User: The target is a DUF6894 domain-containing protein from Rhizobiaceae, possibly just one domain, and the binder is a nanobody. Where do they meet?

Target: MPHFYFNLVDHEGFSGGEEAYAFPDVATALVEAEIVLAEMALDGLPQGPLGRLEVEVLDEARVCVGKVSLELRRQIFP

Starting nanobody: QVQLVETGGGLVQPGGSLRLSCTASGFLFAYRRMTWYRQAPGKQRELVAVINASGSRTNYTDSVRGRFTISRDNTKNMVYLQMNSLKPEDTAVYYCNVAYSDSWGQGTQVTVSS

In silico complex, binder last:
């Protein structure tokens, strides 16, 4: 079963990337990344240096194979 | 594949205490909220307690608030339920789980009997 790394950016900064996790394919790893992204949004809205919440999925060679992100846009109408 | 193993159940008298443990694997445990549930015979499985990923926020069903404490250790992939002041109505099989999972462990039986 292939292994993936997950680099994360939340409202408090960068985390993750050190531990590998086994998933059958990239699509399944991205589903996990999407769920993790949702959990990060519950803990705090994006306001870090990148202006977004992000999970990057890397393969065993540390090559990015997918990325999910959330940005908050707020608009106030007169 | 989500895997969950519950331990620590047993037989205890009313007013007693137990600490349940749950070992979890197959997902990014440190970044996912965890929940304890229980199911008494003939009843639906009900939520008992929830803890966010960092362990900084918890919530409880009203019937256990003030008596039960959920906690986690992200370095060991474990979640705990400290149960104090146990009552006969706490008798159930206790399960841990993670949101969006259809996988369940065998649970651990807690029996509170006078």
């Amino acid at each position: 079963m292939p292994h993936f790394y997950f680099n994360l950016v939340d409202h408090e900064g960068f985390s993750g990337g050190e531990e590998a996790y086994a998933f059958p394919d990239v699509a399944t790893a991205l589903v996990e990344a999407e769920i993790v992204l949702a959990e990060m949004a519950l803990d705090g809205l994006p306001q870090g240096p990148l202006g977004r919440l992000e999970v990057e999925v890397l393969d065993e060679a540390r090559v990015c194979v997918g990325k999910v992100s959330l940005e908050l846009r707020r608009q106030i109408f007169p | 594949q989500v895997q969950l193993v519950e331990t620590g159940g047993g037989l205890v008298q009313p007013g007693g205490s137990l600490r349940l443990s749950c070992t979890a694997s197959g997902f990014l445990f440190a970044y996912r909220r965890m929940t304890w549930y229980r199911q008494a015979p003939g009843k639906q499985r009900e939520l008992v307690a929830v803890i966010n990923a960092s362990g900084s926020r918890t919530n409880y069903t009203d019937s256990v608030r003030g008596r039960f404490t959920i906690s986690r250790d992200n370095t060991k992939n474990m979640v705990y339920l400290q149960m104090n002041s146990l009552k006969p109505e706490d008798t159930a099989v206790y399960y841990c789980n993670v949101a969006y999972s259809d996988s369940w462990g065998q649970g651990t039986q807690v029996t509170v009997s006078s």

Reply: The site spans a target helix, from Val31 to Asp43, and a neighbouring strand and loops. Numbering runs sequentially along each chain, with no antibody scheme. All structures and binding effects here are computed, and none is measured.

User: Verdict on L28V+Y31R?

Reply: Predicted to be highly detrimental. In CDR1, the binder's Leu28 lies against target Phe6, Tyr21, Phe23, Glu32 and Val36, while its Tyr31 touches Leu8 and Val36 and hydrogen-bonds to the Gly16 backbone. The variant has no reliable pose. Less bulk and a new charge probably suit this largely hydrophobic patch poorly, though the swaps can't be separated.

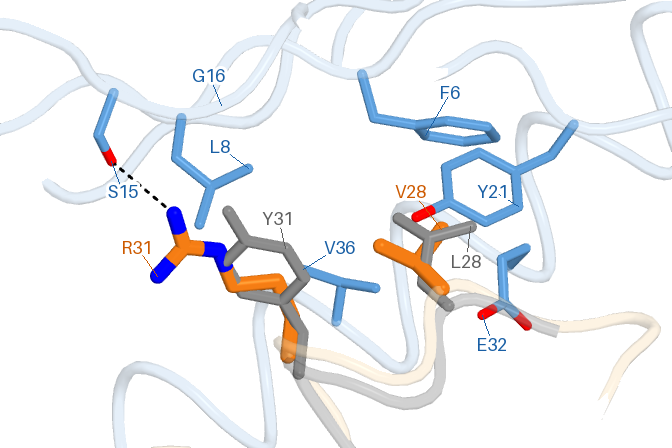
L28V+Y31R near target Phe6, Leu8, Tyr21 and Val36, with old side chains gray, new ones orange and target residues blue. Only one of the repeated predictions is pictured each time, with dashes for its possible hydrogen bonds; the text follows the consensus of the predictions, so the two can differ.

User: Compared with the running best, does Y100I improve binding?

Reply: No, predicted binding declines. Tyrosine and isoleucine at this CDR3 position both rest on target Ile35, so the contacts don't explain it. A broad ring may cover the helix better.

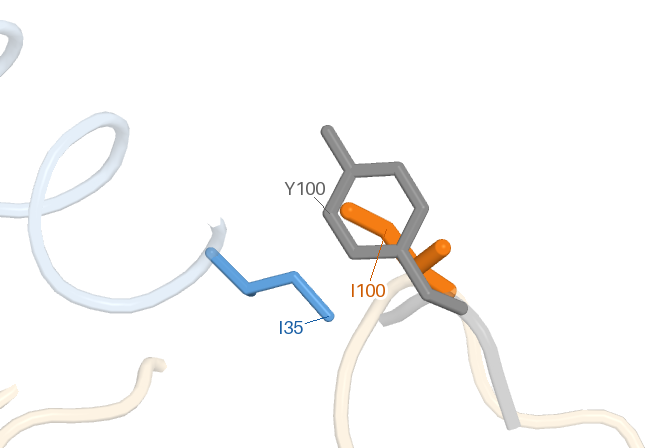
Y100I beside target Ile35.

User: Is G26Y a poorer binder than the running best?

Reply: Yes, it is predicted to be poorer. The binder's Gly26 grazes target Phe23, and tyrosine finds no lasting contact. Although binder Arg33 gains a backbone hydrogen bond with Glu39, CDR1 may need glycine's flexibility.

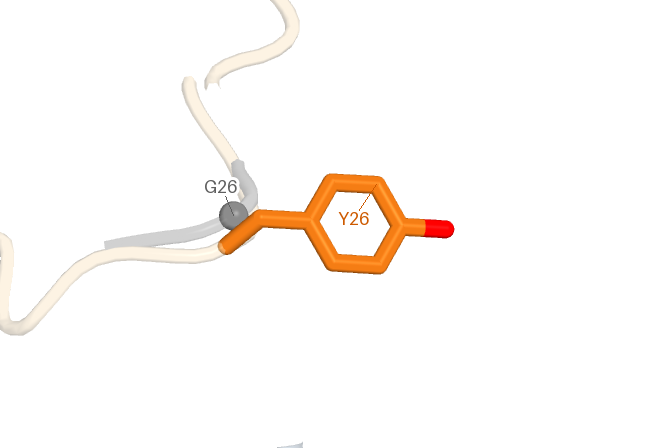
G26Y, with no target residue close enough to draw.

User: Where does R33K land relative to the running best?

Reply: Below it, in the predictions. The binder's Arg33 lies against target Glu39 and forms a salt bridge with it. Lysine makes only a backbone hydrogen bond there, and binder Arg32 takes up the bridge. Keeping the positive charge does not preserve the contacts.

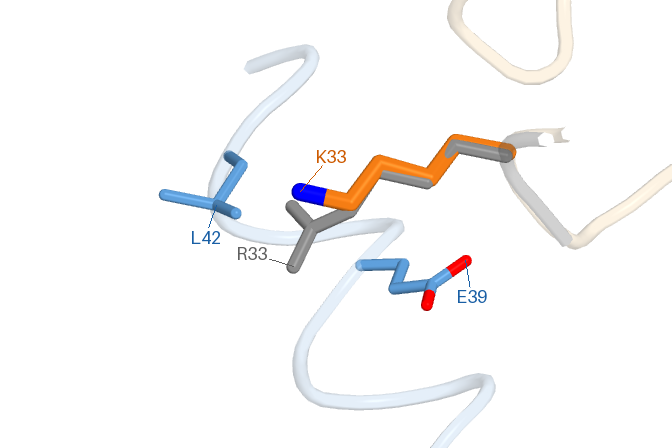
R33K near target Glu39 and Leu42.

User: Does R32Y hold the target more tightly?

Reply: Seemingly not; its predicted grip loosens. The binder's Arg32 pairs with target Glu32 and leans on Ile35, whereas the tyrosine variant cannot be placed with confidence. A neutral ring probably cannot replace that charge pair.

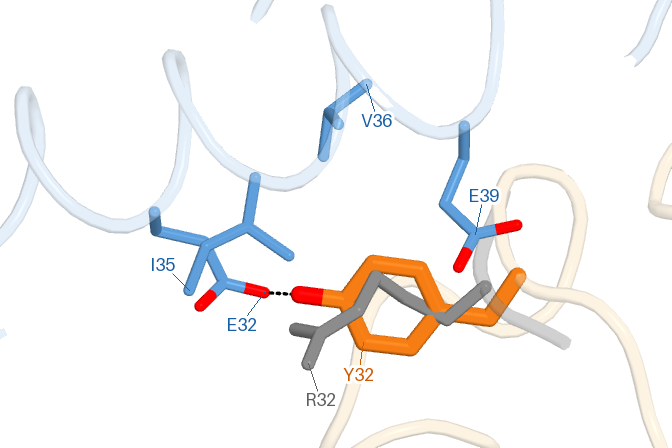
R32Y facing target Glu32, Ile35, Val36 and Glu39.

User: Identify the impact of F27Q on binding strength.

Reply: Predicted strength decreases. The binder's Phe27 only brushes target Tyr21 and Glu32, and glutamine brushes just Tyr21. Nearby, binder Tyr31 gains contacts, but Leu28 loses Val36 and its backbone hydrogen bond to Glu32, and Arg33 loses its salt bridge. Phe27 may hold the loop in shape.

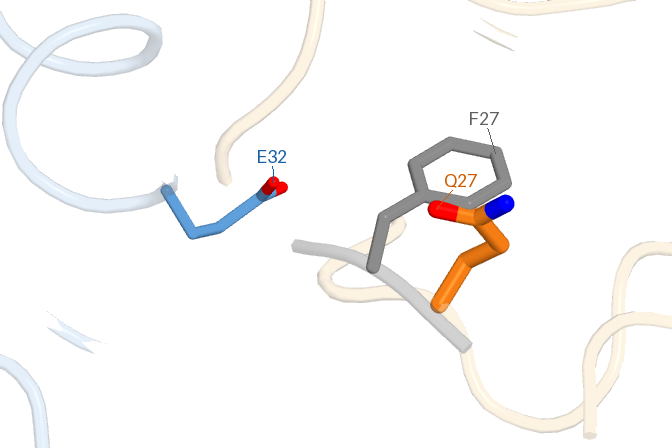
F27Q near target Glu32.

User: Verdict on F27E+Y31H?

Reply: Strongly detrimental, as modelled, with no dependable pose. Glutamate at binder position 27 brings negative charge near target Glu32, and histidine offers Leu8 and Val36 a smaller, more polar ring than Tyr31. Either could be responsible.

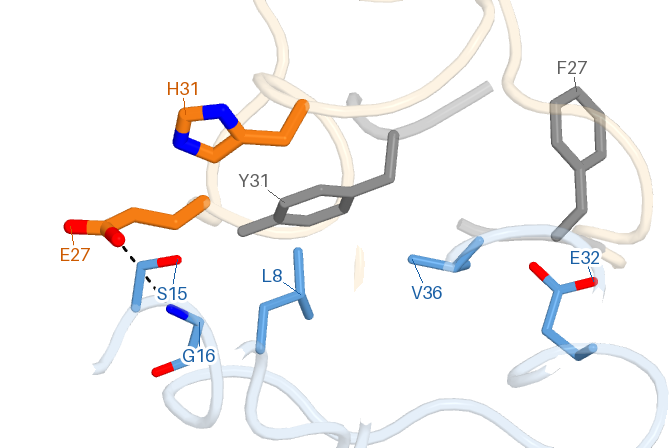
F27E+Y31H near target Leu8, Gly16, Glu32 and Val36.

User: Does A30E+A99P improve on the running best?

Reply: No, computed binding declines. Neither binder position, in CDR1 and CDR3 respectively, touches the target steadily before or after, so the contacts offer no explanation.

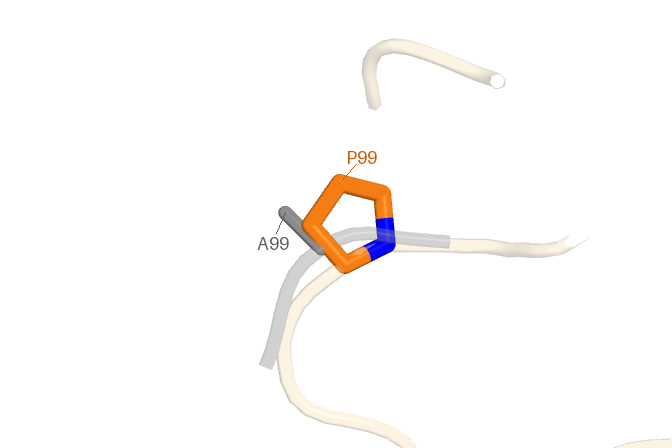
A99P, with no target residue close enough to draw.

User: Is L28I+Y31D a poorer binder?

Reply: Yes, far poorer by prediction, and no trustworthy pose emerges. Isoleucine branches closer to the backbone than the binder's Leu28, and aspartate trades the Tyr31 ring for a charge beside target Leu8 and Val36. Either may spoil the fit.

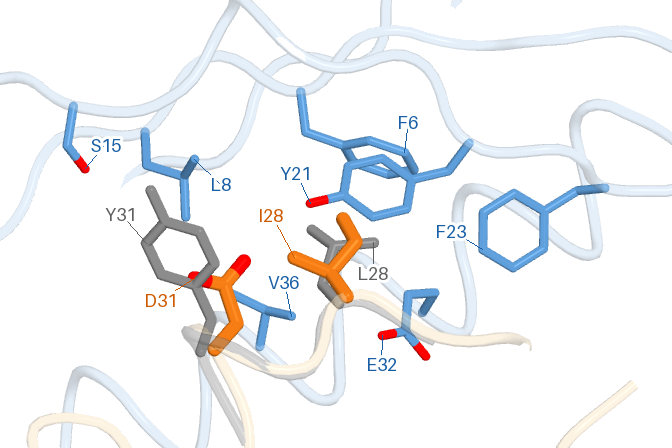
L28I+Y31D laid onto the earlier design's pose, near target Phe6, Leu8, Tyr21 and Val36.

User: Where does S54K land?

Reply: Above the running best in the predictions, so it is carried forward. The binder's Ser54, in CDR2, has no steady contact, while lysine forms salt bridges with target Asp10 and Glu12. Its length and charge seem to bring this acidic loop within reach.

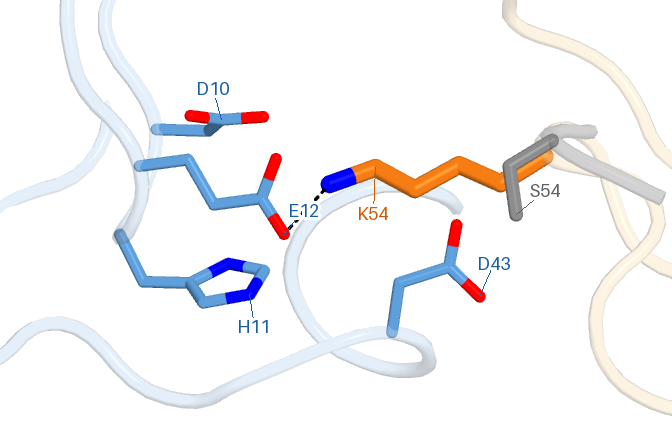
S54K near target Asp10, His11, Glu12 and Asp43.

User: Does R33D hold on more tightly?

Reply: Seemingly yes, as computed, and it joins S54K in the running best. Aspartate gives up the salt bridge to target Glu39 and sits close to that like charge, yet packs against it and makes a backbone hydrogen bond. Binder Arg32 now bridges to Glu39 and touches Val36, Asn52 settles against Asp43, and Tyr31 loses a hydrogen bond to Ser15. Lysine also lets Arg32 reach Glu39, so that alone is no explanation. Perhaps removing the neighbouring positive charge lets Arg32 sit better.

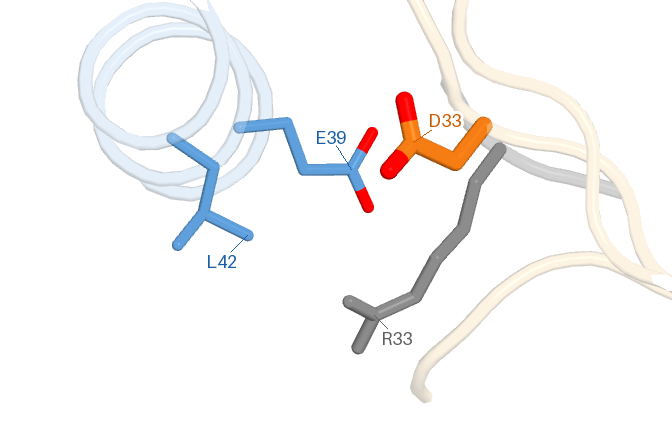
R33D near target Glu39 and Leu42.

User: Identify the impact of R32Y on this running best.

Reply: Predicted binding strength falls sharply. Here the binder's Arg32 bridges both target Glu32 and Glu39 and lies along Ile35 and Val36. Tyrosine again leaves no reliable pose, now probably forfeiting both charge pairs.

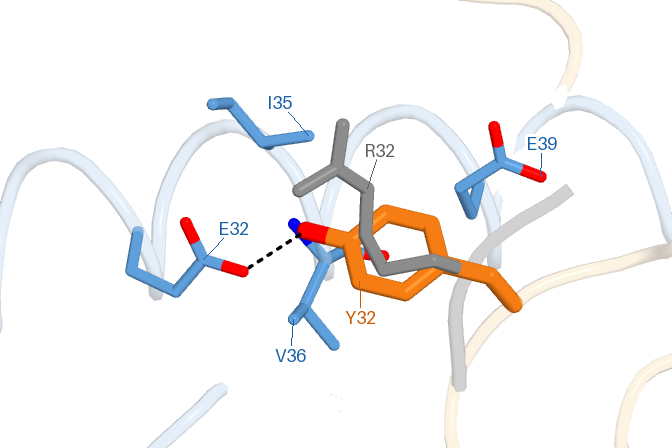
R32Y beside target Glu32, Ile35, Val36 and Glu39.

User: Verdict on T58I+S101Y?

Reply: Predicted to be beneficial, and both swaps are kept. Binder position 58, in CDR2, has no steady contact either way. In CDR3, Tyr101 packs against target Glu32 and hydrogen-bonds to it, where serine had no lasting contact. Binder Arg32, Arg57 and Tyr100 also gain packing on Glu39, Leu42 and Val31, respectively. Tyr101 is the more visible contributor, but neither swap is tested alone.

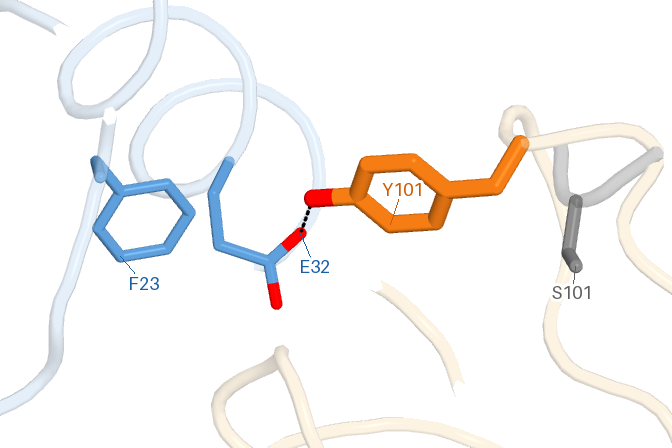
S101Y near target Phe23 and Glu32.

User: Compared with the running best, does R32I improve binding?

Reply: No, modelled binding declines steeply. Isoleucine keeps only target Val36, losing both of arginine's salt bridges and its other packing. Binder Tyr100 also loses Val31, and Tyr101 its packing on Glu32. This stretch of helix seems to need both reach and positive charge.

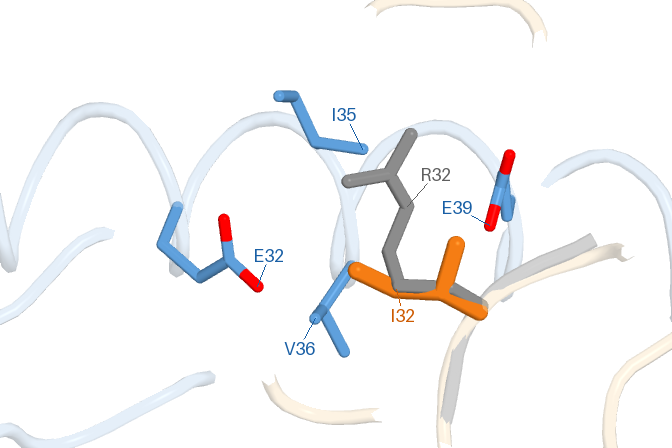
R32I facing target Glu32, Ile35, Val36 and Glu39.

User: Is L28F a poorer binder?

Reply: Yes, it is predicted to be much poorer. Phenylalanine keeps target Phe6, Tyr21 and Glu32, including the backbone hydrogen bond, and adds Leu8, but loses Phe23 and Val36. Binder Tyr31 gains packing on Gly16. The patch apparently selects for leucine's shape as well as hydrophobicity.

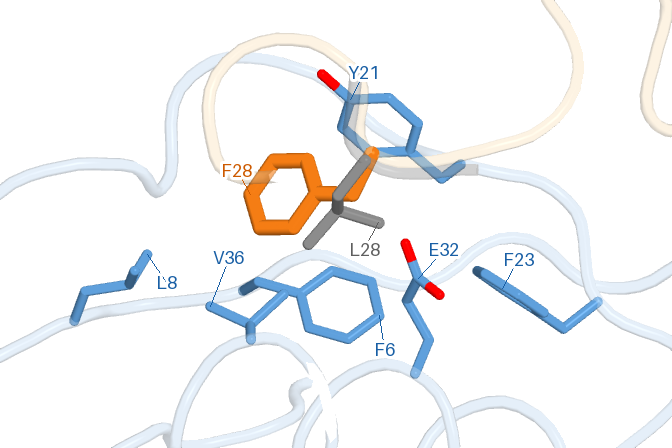
L28F among target Phe6, Leu8, Tyr21, Phe23 and Val36.

User: Where does L28E land?

Reply: Far below the running best in the predictions, without a credible pose. Replacing the binder's leucine with glutamate would put a charge among the target's aromatic rings and beside Glu32, which is probably costly on both counts.

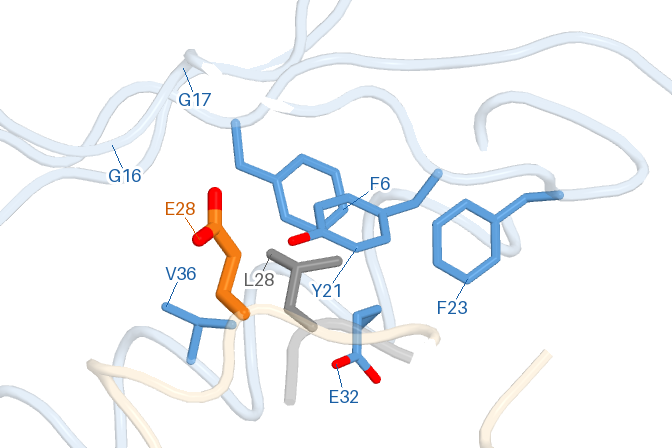
L28E among target Phe6, Tyr21, Phe23, Glu32 and Val36.

User: Does D33R hold on more tightly?

Reply: Seemingly not; its computed grip loosens greatly. Arginine restores the salt bridge to target Glu39 and keeps the backbone hydrogen bond. However, binder Arg57, Tyr100 and Tyr101 lose their packing on Leu42, Val31 and Glu32, respectively. One attractive charge pair appears to come at the expense of the wider fit.

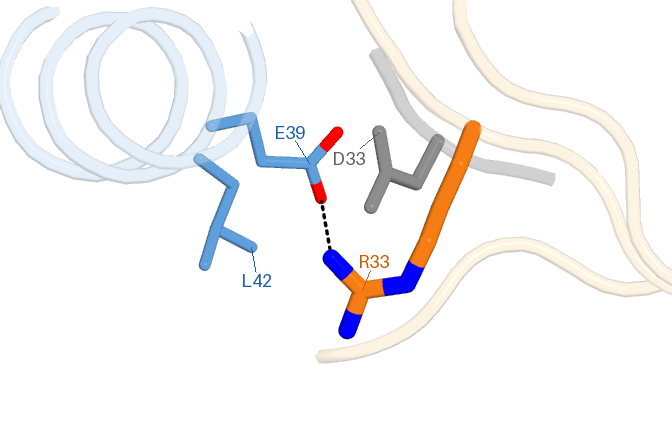
D33R near target Glu39 and Leu42.

User: Identify the impact of F27L+Y100W.

Reply: Expected binding strength decreases. Leucine at binder position 27 skims target Tyr21 and Glu32 just as phenylalanine does. Trp100 keeps Ile35 but loses Val31, while binder Tyr101 gains Ile35. The larger ring may sit less well, or CDR1 may miss Phe27.

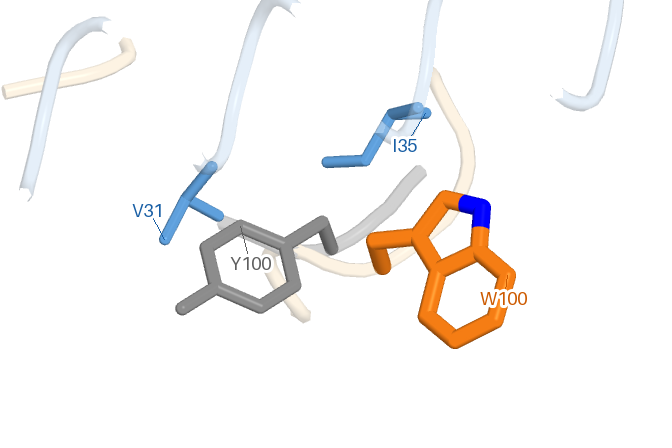
Y100W beside target Val31 and Ile35.

User: Verdict on N52S+Y100V?

Reply: Very detrimental, by prediction. The binder's Asn52 hydrogen-bonds to target Asp43 and packs against it, whereas serine hardly reaches it. Val100 keeps Ile35 but loses Val31. Shorter side chains seem to weaken both ends of the helix contact, in unknown shares.

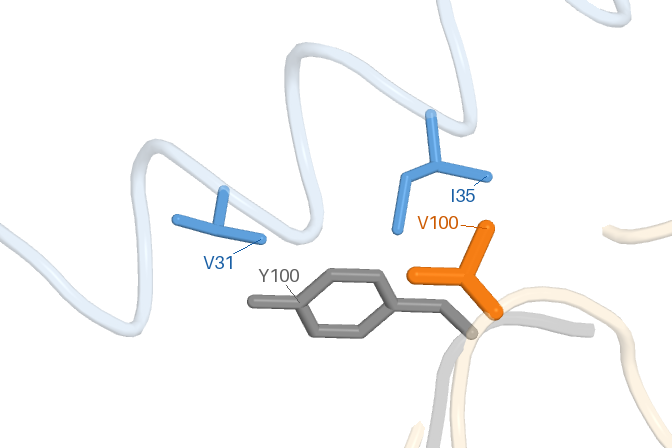
Y100V beside target Val31 and Ile35.

User: Which design is best overall?

Reply: The one carrying R33D+S54K+T58I+S101Y. It is predicted to bind far better than the start, with a confidently modelled interface.

Final nanobody: QVQLVETGGGLVQPGGSLRLSCTASGFLFAYRDMTWYRQAPGKQRELVAVINAKGSRINYTDSVRGRFTISRDNTKNMVYLQMNSLKPEDTAVYYCNVAYYDSWGQGTQVTVSS

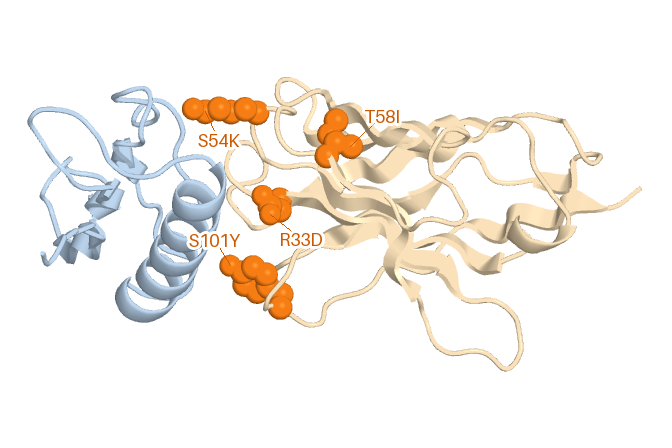
The final complex, with the target pale blue, the binder pale orange and side chains that differ from the start as orange spheres.

User: What does this target want from a binder?

Reply: The predictions favor a close hydrophobic fit flanked by well-placed charges. In CDR1, they favor leucine at binder position 28 against the target's aromatic patch, and arginine at 32 spanning Glu32 and Glu39. Tyr31 covers Leu8 and Val36, though it is never swapped alone. At 33, aspartate is preferred despite the nearby Glu39.

In CDR2, they favor lysine at 54 for target Asp10 and Glu12, with binder Asn52 and Arg57 meeting Asp43. In CDR3, the best design uses tyrosine at 100 to cover Val31 and Ile35, and another at 101 to meet Glu32.

They disfavor a ring or an acid at binder position 28, neutral replacements for Arg32, and a positive charge at 33. Gly26 and Phe27 also appear best left alone, however lightly they touch the target.